# Tuning a nanobody against an excisionase family protein

The target, an excisionase family DNA binding protein from Haloactinospora alba: MSIPHSWPAPLLRPGDVAEVFGVTTSTVNVWVREGRLSPVVVTPGGHRRFLPDDVHTLLAAIHHQDGGGQA

The starting nanobody (VHH): QVQLVESGGGLVQAGGSLRLSCAASGYTDSILIMGWFRQAPGKEREGVAAMFIAPDRPLYADSVKGRFTISRDKGKNTVYLQMDSLKPEDTATYYCAAQYLGRGGEEEIQWGQGTQVTVSS

This is the structural model for those sequences.
Amino acid sequence: MSIPHSWPAPLLRPGDVAEVFGVTTSTVNVWVREGRLSPVVVTPGGHRRFLPDDVHTLLAAIHHQDGGGQA
Amino acid sequence: QVQLVESGGGLVQAGGSLRLSCAASGYTDSILIMGWFRQAPGKEREGVAAMFIAPDRPLYADSVKGRFTISRDKGKNTVYLQMDSLKPEDTATYYCAAQYLGRGGEEEIQWGQGTQVTVSS
Repeated sequence: MSIPHSWPAPLLRPGDVAEVFGVTTSTVNVWVREGRLSPVVVTPGGHRRFLPDDVHTLLAAIHHQDGGGQA
Repeated sequence: QVQLVESGGGLVQAGGSLRLSCAASGYTDSILIMGWFRQAPGKEREGVAAMFIAPDRPLYADSVKGRFTISRDKGKNTVYLQMDSLKPEDTATYYCAAQYLGRGGEEEIQWGQGTQVTVSS
């Protein structure tokens, strides 16, 4: 696995991810449970952190699905 | 906060080896990532190797895979970069970086002062 392009930019908290997509943190938690998004670090306090690269990949995938026209 | 001390740079012939060290002190329990960047004159700083912590997961730039190895001393916040099969293209100032949770839970990055690595042909 290669160095992330975003490094050393800050990792994202679940709330930061939720804000990017305009959803709740509960939705982000569902995505993690379903394997659509995975944290790269769990802090000592047990809080998940995400790579900006992975979040942007998911955003692009969702945008493509919407642009693909499935109703 | 977090303080970083780098060591181990120097001059070596192509094909040689060096080992860099970076020791972190202070509030080290909050460190999320430790790793190495490098910058040659007239070039942009680039990531070389990173250790994502808890669980430990090493990552490498494609240009150094198979030649460089990052490792961490468990129980200490010290990372090492073993650099083998060195090439003149590896000549750069190498900077240790620690990405950590600061006061208030915001991520911060601390940079070392850099150590010179020069690889002669």

The site combined the target's N-terminal loop, from Met1 to Arg13, with a neighboring patch that included strand residues Val40 to Thr43 and Arg49. Every structure and binding outcome described here was computed, not measured. Residues are numbered sequentially along each chain, without an antibody scheme. Each round altered the best nanobody so far, called the parent sequence, which was replaced only when a variant ranked better.

## The surface around target Trp7

Round 1 made Gly35→Leu in CDR1, which was predicted to be neutral. Glycine had only grazed target Trp7, whereas leucine rested against it. The pose shifted, however, and gains were accompanied by losses: nanobody Phe37 traded target Pro8 for Pro4, and nanobody Ile33 left target Trp7.

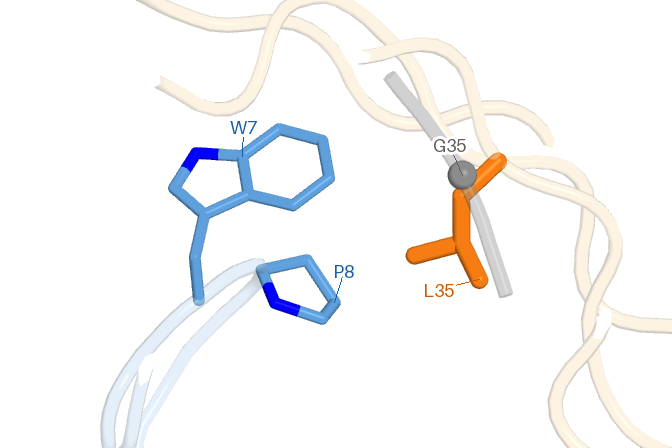
Gly35→Leu beside target Trp7 and Pro8, with the old side chain in gray, the new one in orange and target residues in blue. In every panel, a dashed line is a polar contact in that particular model; the text follows the consensus of the predictions, so the two can differ.

Round 2, Phe52→Val/Gln99→Trp, ranked worse. Phe52 in CDR2 had lain against target Pro4, Val40, Val41 and Leu51, while Gln99 in CDR3 hydrogen-bonded to target Trp7 and the Ala9 backbone. The variant could not be placed reliably. Valine may have left a gap, or tryptophan may have disrupted the amide's hydrogen bonds.

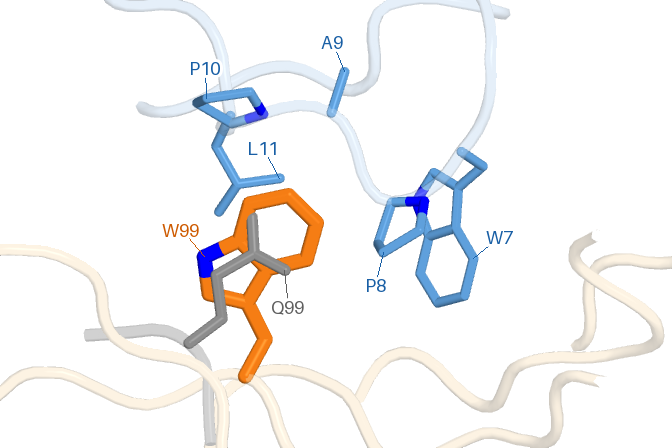
Gln99→Trp with the target stretch from Trp7 to Leu11.

## CDR2 and CDR3 on the flanks of the site

In round 3, the calculation disfavored Arg57→Tyr/Leu59→Thr. Of these CDR2 residues, Arg57 had brushed target Val40, and Leu59 had covered target Met1 and Pro4. No dependable binding mode emerged, so neither substitution could be singled out.

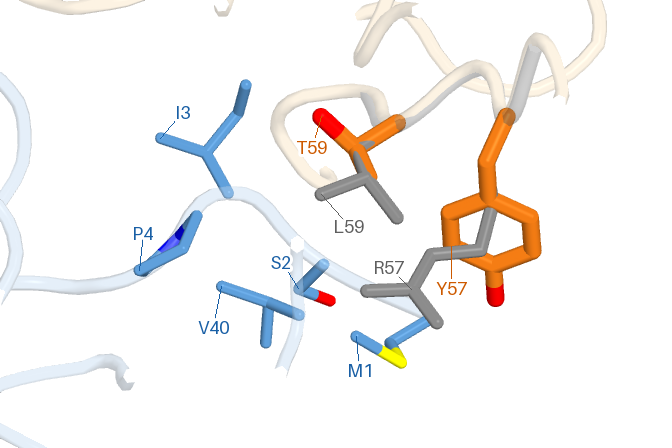
Arg57→Tyr/Leu59→Thr laid onto the parent's pose, with target Met1 to Pro4 and Val40.

Gly105→Pro, in round 4, was predicted to be deleterious. This CDR3 glycine had made only faint contact with target Arg13 and Arg49, yet replacing it left the pose uncertain. Proline restricts the backbone and lacks an amide hydrogen, so it may have prevented the loop from taking a suitable shape.

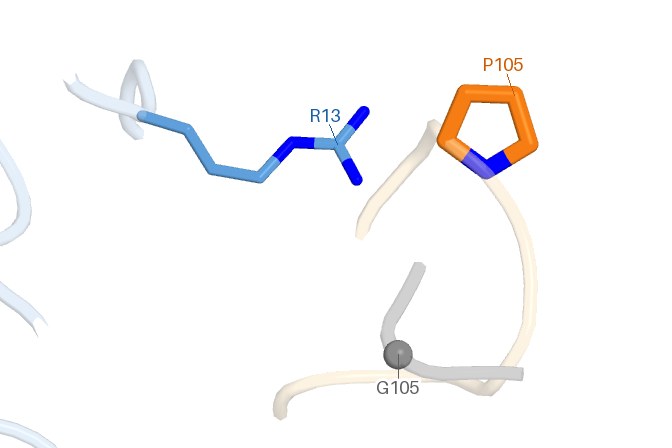
Gly105→Pro superimposed on the parent's pose near target Arg13.

Round 5 introduced Arg57→Met/Leu101→Gln and ranked about level with the parent sequence. Met57 settled against target Met1, and position 101 in CDR3 exchanged packing against target Thr43 for a hydrogen bond to Arg49. Nanobody Leu32 also reached target Leu11, and nanobody Tyr60 gained a backbone hydrogen bond to target Met1. Added contacts evidently did not guarantee a better rank.

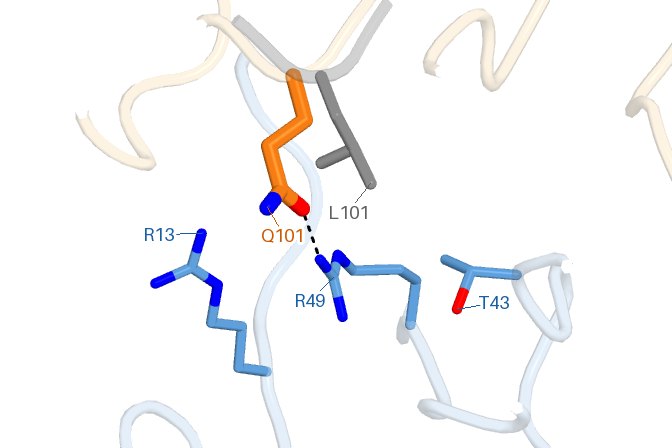
Leu101→Gln with target Arg13, Thr43 and Arg49.

Round 6 tested Phe52→Leu, which the calculation disfavored. Without the aromatic ring between target Pro4 and the Val40, Val41 and Leu51 patch, the nanobody had no well-defined placement. Leucine is also hydrophobic, which suggested that the ring's size or flat shape mattered.

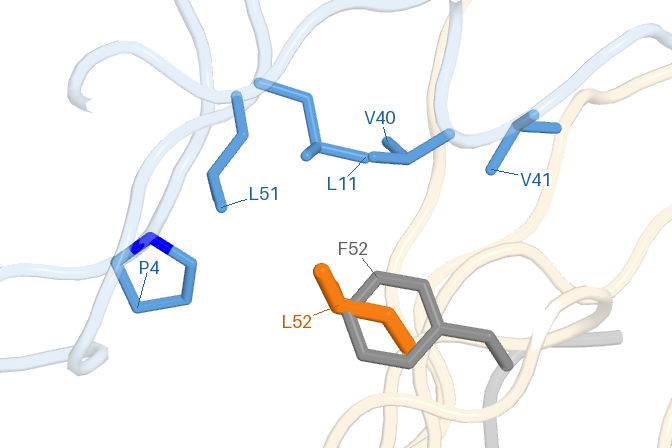
Phe52→Leu among target Pro4, Leu11, Val40, Val41 and Leu51.

In round 7, Glu107→Leu ranked worse. This CDR3 glutamate had leaned against target Pro10 and Leu11, hydrogen-bonded to the Leu11 backbone and formed a salt bridge with target Arg49. Leucine offers packing but neither polar interaction, which probably explained why no convincing complex emerged.

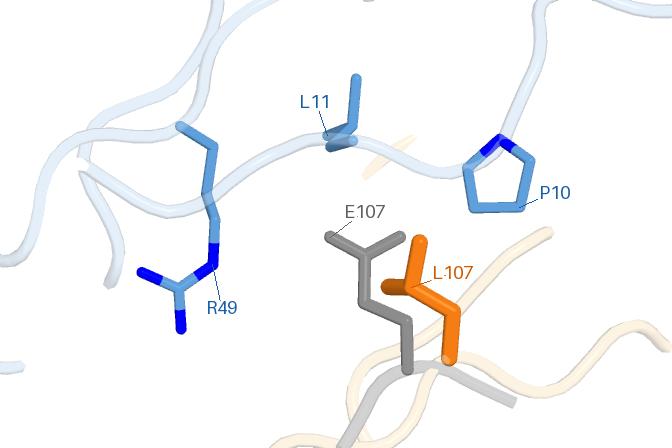
Glu107→Leu beside target Pro10, Leu11 and Arg49.

Round 8, Asp56→Glu, was predicted to be neutral. Neither acid made lasting contact with the target from this CDR2 position, so the extra length apparently mattered little.

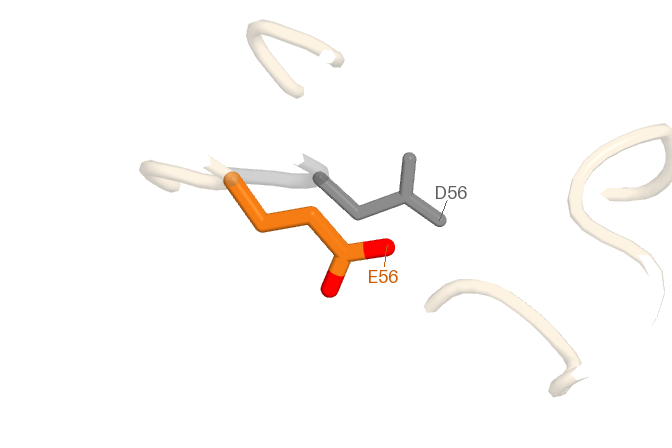
Asp56→Glu, with no target residue close enough to draw.

Arg57→Tyr/Glu107→Phe followed in round 9 and was predicted to be deleterious. Aromatic rings replaced both the arginine near target Val40 and the glutamate paired with target Arg49, and the pose became unreliable. Losing the carboxylate was a plausible cause, as in round 7, although the tyrosine may have contributed.

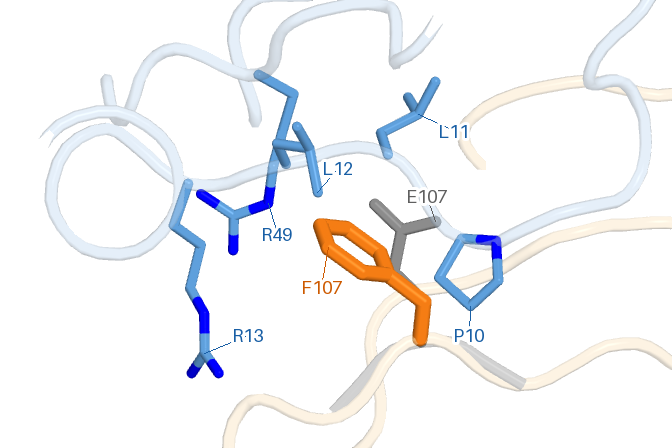
Glu107→Phe laid onto the parent's pose, with target Pro10 to Arg13 and Arg49.

Round 10 tried Glu107→Asn, and the variant ranked worse. It too lacked a trustworthy pose. Asparagine can form hydrogen bonds but is shorter and uncharged, so engaging target Arg49 and the Leu11 backbone seemed to take more than polarity.

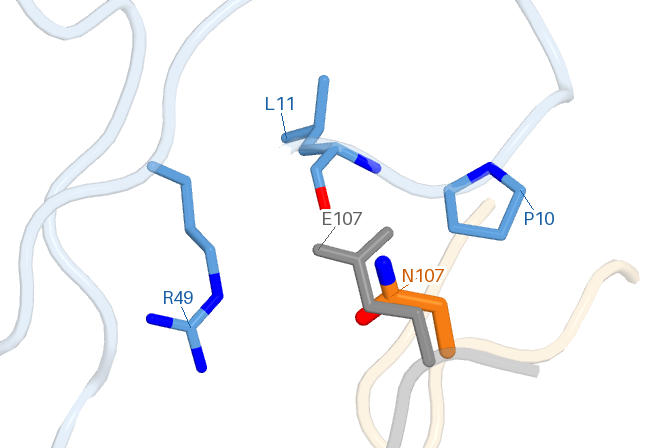
Glu107→Asn with target Pro10, Leu11 and Arg49.

In round 11, Leu59→Asn/Leu101→Ile was disfavored by the calculation. One substitution put a polar amide where leucine had met target Met1 and Pro4, and the other moved a side-chain branch beside target Thr43. With the binding mode unresolved, the contacts could not show which was responsible.

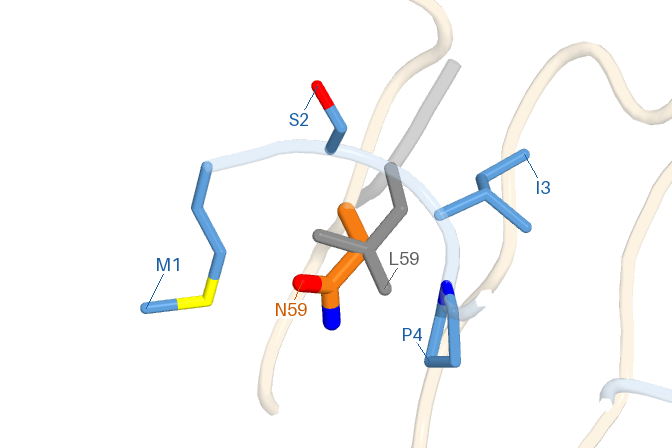
Leu59→Asn next to target Met1, Ser2, Ile3 and Pro4.

## Along target Val41 to Pro44

Round 12 made Asp29→Ser in CDR1 and left the ranking essentially unchanged. Both side chains only skimmed target Pro44, suggesting that the charge did little at this edge of the site.

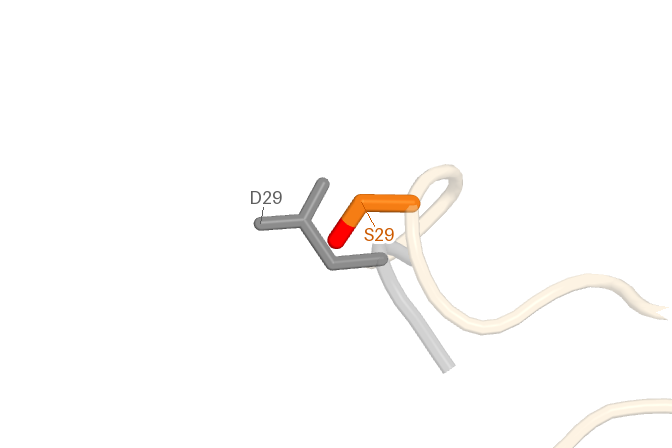
Asp29→Ser, with no target residue within drawing distance.

Round 13 made Ala54→Asn in CDR2, which was predicted to be beneficial. Alanine had scarcely reached target Val42, whereas asparagine hydrogen-bonded to the Val42 backbone through both its main chain and its side chain. A short amide suits the exposed backbone of a strand and may have anchored the loop there. Elsewhere, nanobody Tyr60 and Gln99 gained hydrogen bonds to the backbones of target Met1 and Pro8, respectively. Asn54 entered the parent sequence.

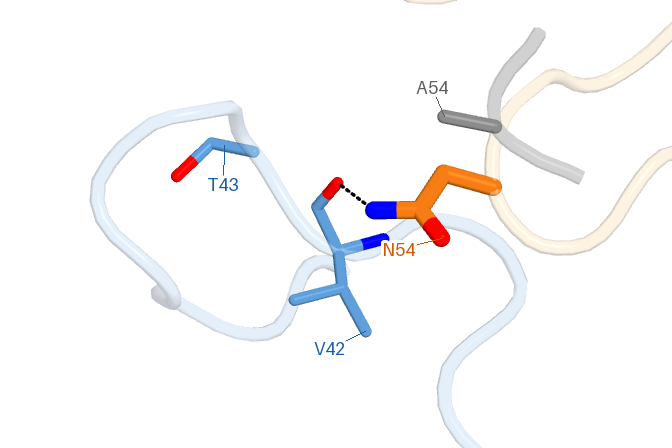
Ala54→Asn alongside target Val42 and Thr43.

In round 14, Leu32→Met ranked worse than the new parent sequence. Leu32 in CDR1 had sat against target Val41 and Thr43, and the methionine variant could not be positioned with confidence. A compact, branched side chain may fit this surface better than a longer, flexible one.

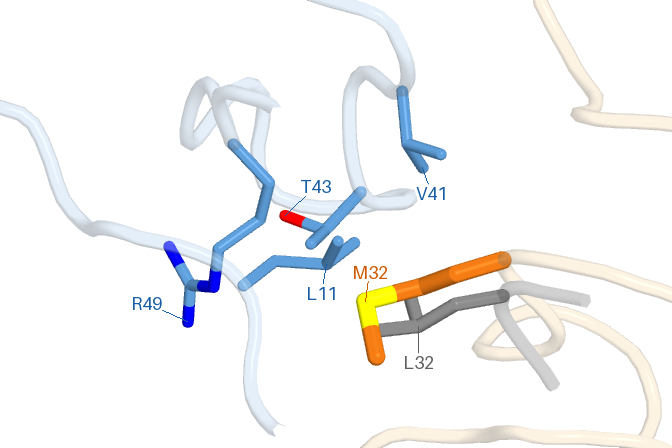
Leu32→Met with target Leu11, Val41, Thr43 and Arg49.

## The target's N-terminal loop

Gly35→Tyr, in round 15, was predicted to be neutral. Tyrosine pressed against target Trp7, but the nanobody adopted a different pose. As with leucine, bulk here seemed to rearrange the interface without improving it.

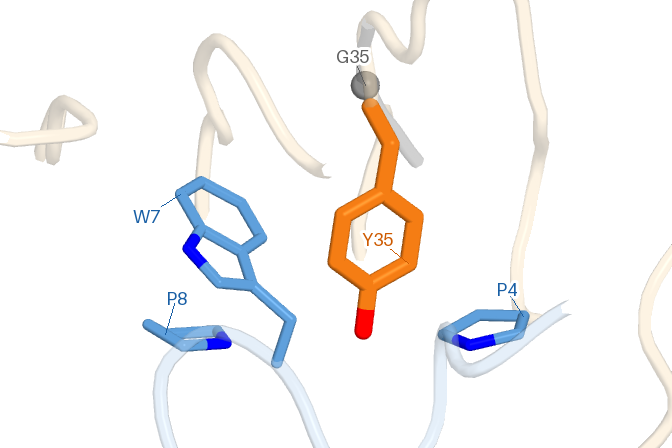
Gly35→Tyr near target Pro4, Trp7 and Pro8.

Round 16 combined Asp29→Ile/Arg57→Leu/Gln99→Phe and ranked far worse. In the parent sequence, Asp29 lay near target Pro44, Arg57 rested on target Met1, and Gln99 hydrogen-bonded to target Trp7 and the Pro8 and Ala9 backbones. The variant gave no reliable complex. Phenylalanine cannot make those hydrogen bonds, so it was a reasonable suspect, though its effect was not isolated.

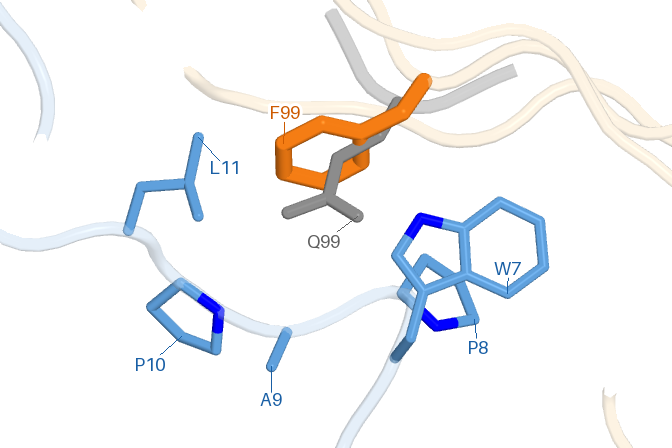
Gln99→Phe facing target Trp7 to Leu11.

In round 17, the calculation favored Ala50→Leu/Leu59→Gly. Leu50 in CDR2 kept alanine's contact with target Trp7 and extended to Ile3 and Pro4, while Gly59 only brushed target Met1 and Ile3. Nanobody Phe52 gained target Met1, although Leu32 lost target Thr43 and Glu107 lost its salt bridge. Hydrophobic bulk may have been better placed at position 50, but neither substitution was tested alone. Both were carried forward.

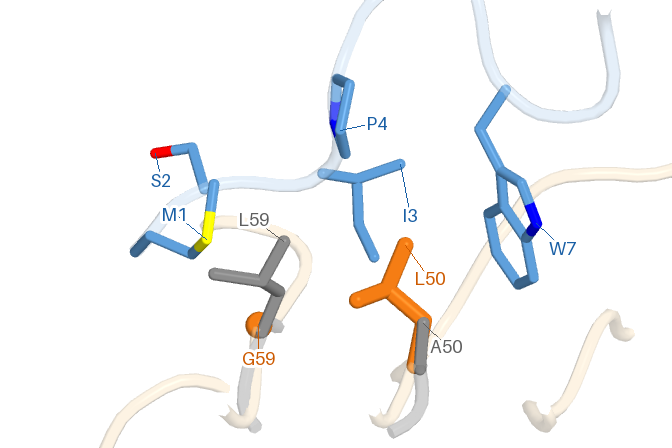
Ala50→Leu/Leu59→Gly with target Met1 to Pro4 and Trp7.

Round 18, Asp56→Glu/Arg57→Lys/Ile109→Val, ranked better. Lys57 lay against target Met1, which arginine by then touched only lightly. Glu56 still had no steady partner, and the smaller Val109 in CDR3 largely withdrew from target Pro8. Nanobody Glu107 regained its salt bridge with target Arg49, while Gln99 lost its hydrogen bond to the target's Pro8 backbone. Asp56→Glu had earlier been neutral alone, hinting that the other substitutions mattered more. All three were kept.

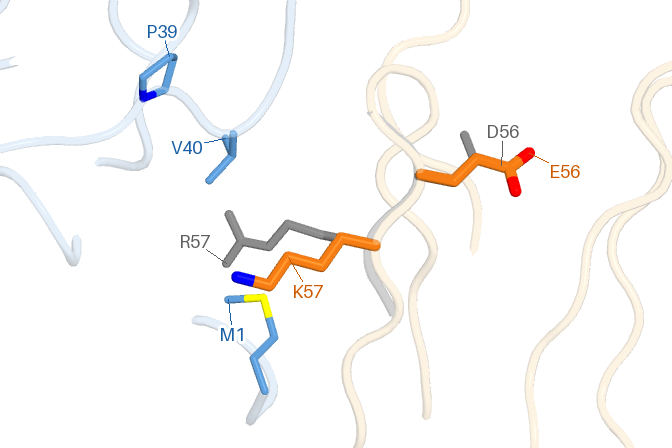
Arg57→Lys and Asp56→Glu, shown with target Met1, Pro39 and Val40.

## The interface as a whole

The best design carried Ala50→Leu/Ala54→Asn/Asp56→Glu/Arg57→Lys/Leu59→Gly/Ile109→Val. It ranked far better than the starting nanobody, and its interface was predicted with confidence.

Its sequence: QVQLVESGGGLVQAGGSLRLSCAASGYTDSILIMGWFRQAPGKEREGVALMFINPEKPGYADSVKGRFTISRDKGKNTVYLQMDSLKPEDTATYYCAAQYLGRGGEEEVQWGQGTQVTVSS

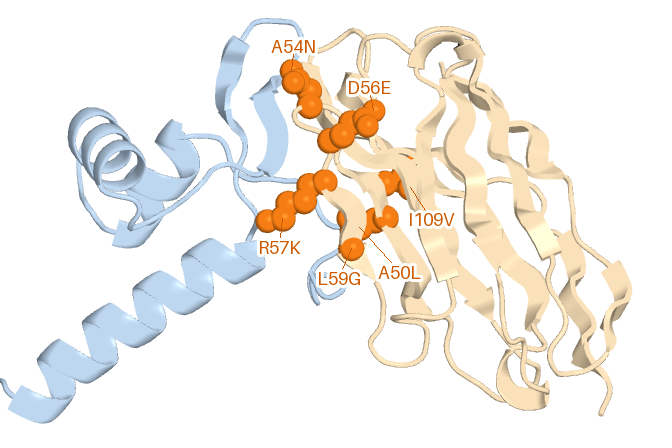
The final complex, with the target in pale blue, the nanobody in pale orange and side chains that differ from the start as orange spheres.

The predictions favored a nanobody that covered the target's hydrophobic surfaces while hydrogen-bonding to its backbone. Nanobody Ile33, Phe37 and Leu50 (introduced with Gly59) gathered around target Trp7, while aromatic Phe52 and branched Leu32 covered the patch around target Val41. Among the polar anchors, Asn54 supplied an amide for target Val42, Gln99 an amide for target Trp7 and Ala9, and Glu107 a carboxylate for target Leu11 and Arg49. Framework residues Tyr60, Asp62 and Lys65, which were never varied, hydrogen-bonded to the target's N-terminal residues.

The calculations argued against trading Phe52 for a smaller aliphatic residue, removing the acid at 107, or placing methionine at 32 or proline at 105. Aromatic residues at 57 or 99 were also disfavored, though only in combination with other substitutions. Bulk at 35 and modest single substitutions at 29 or 56 brought no predicted gain.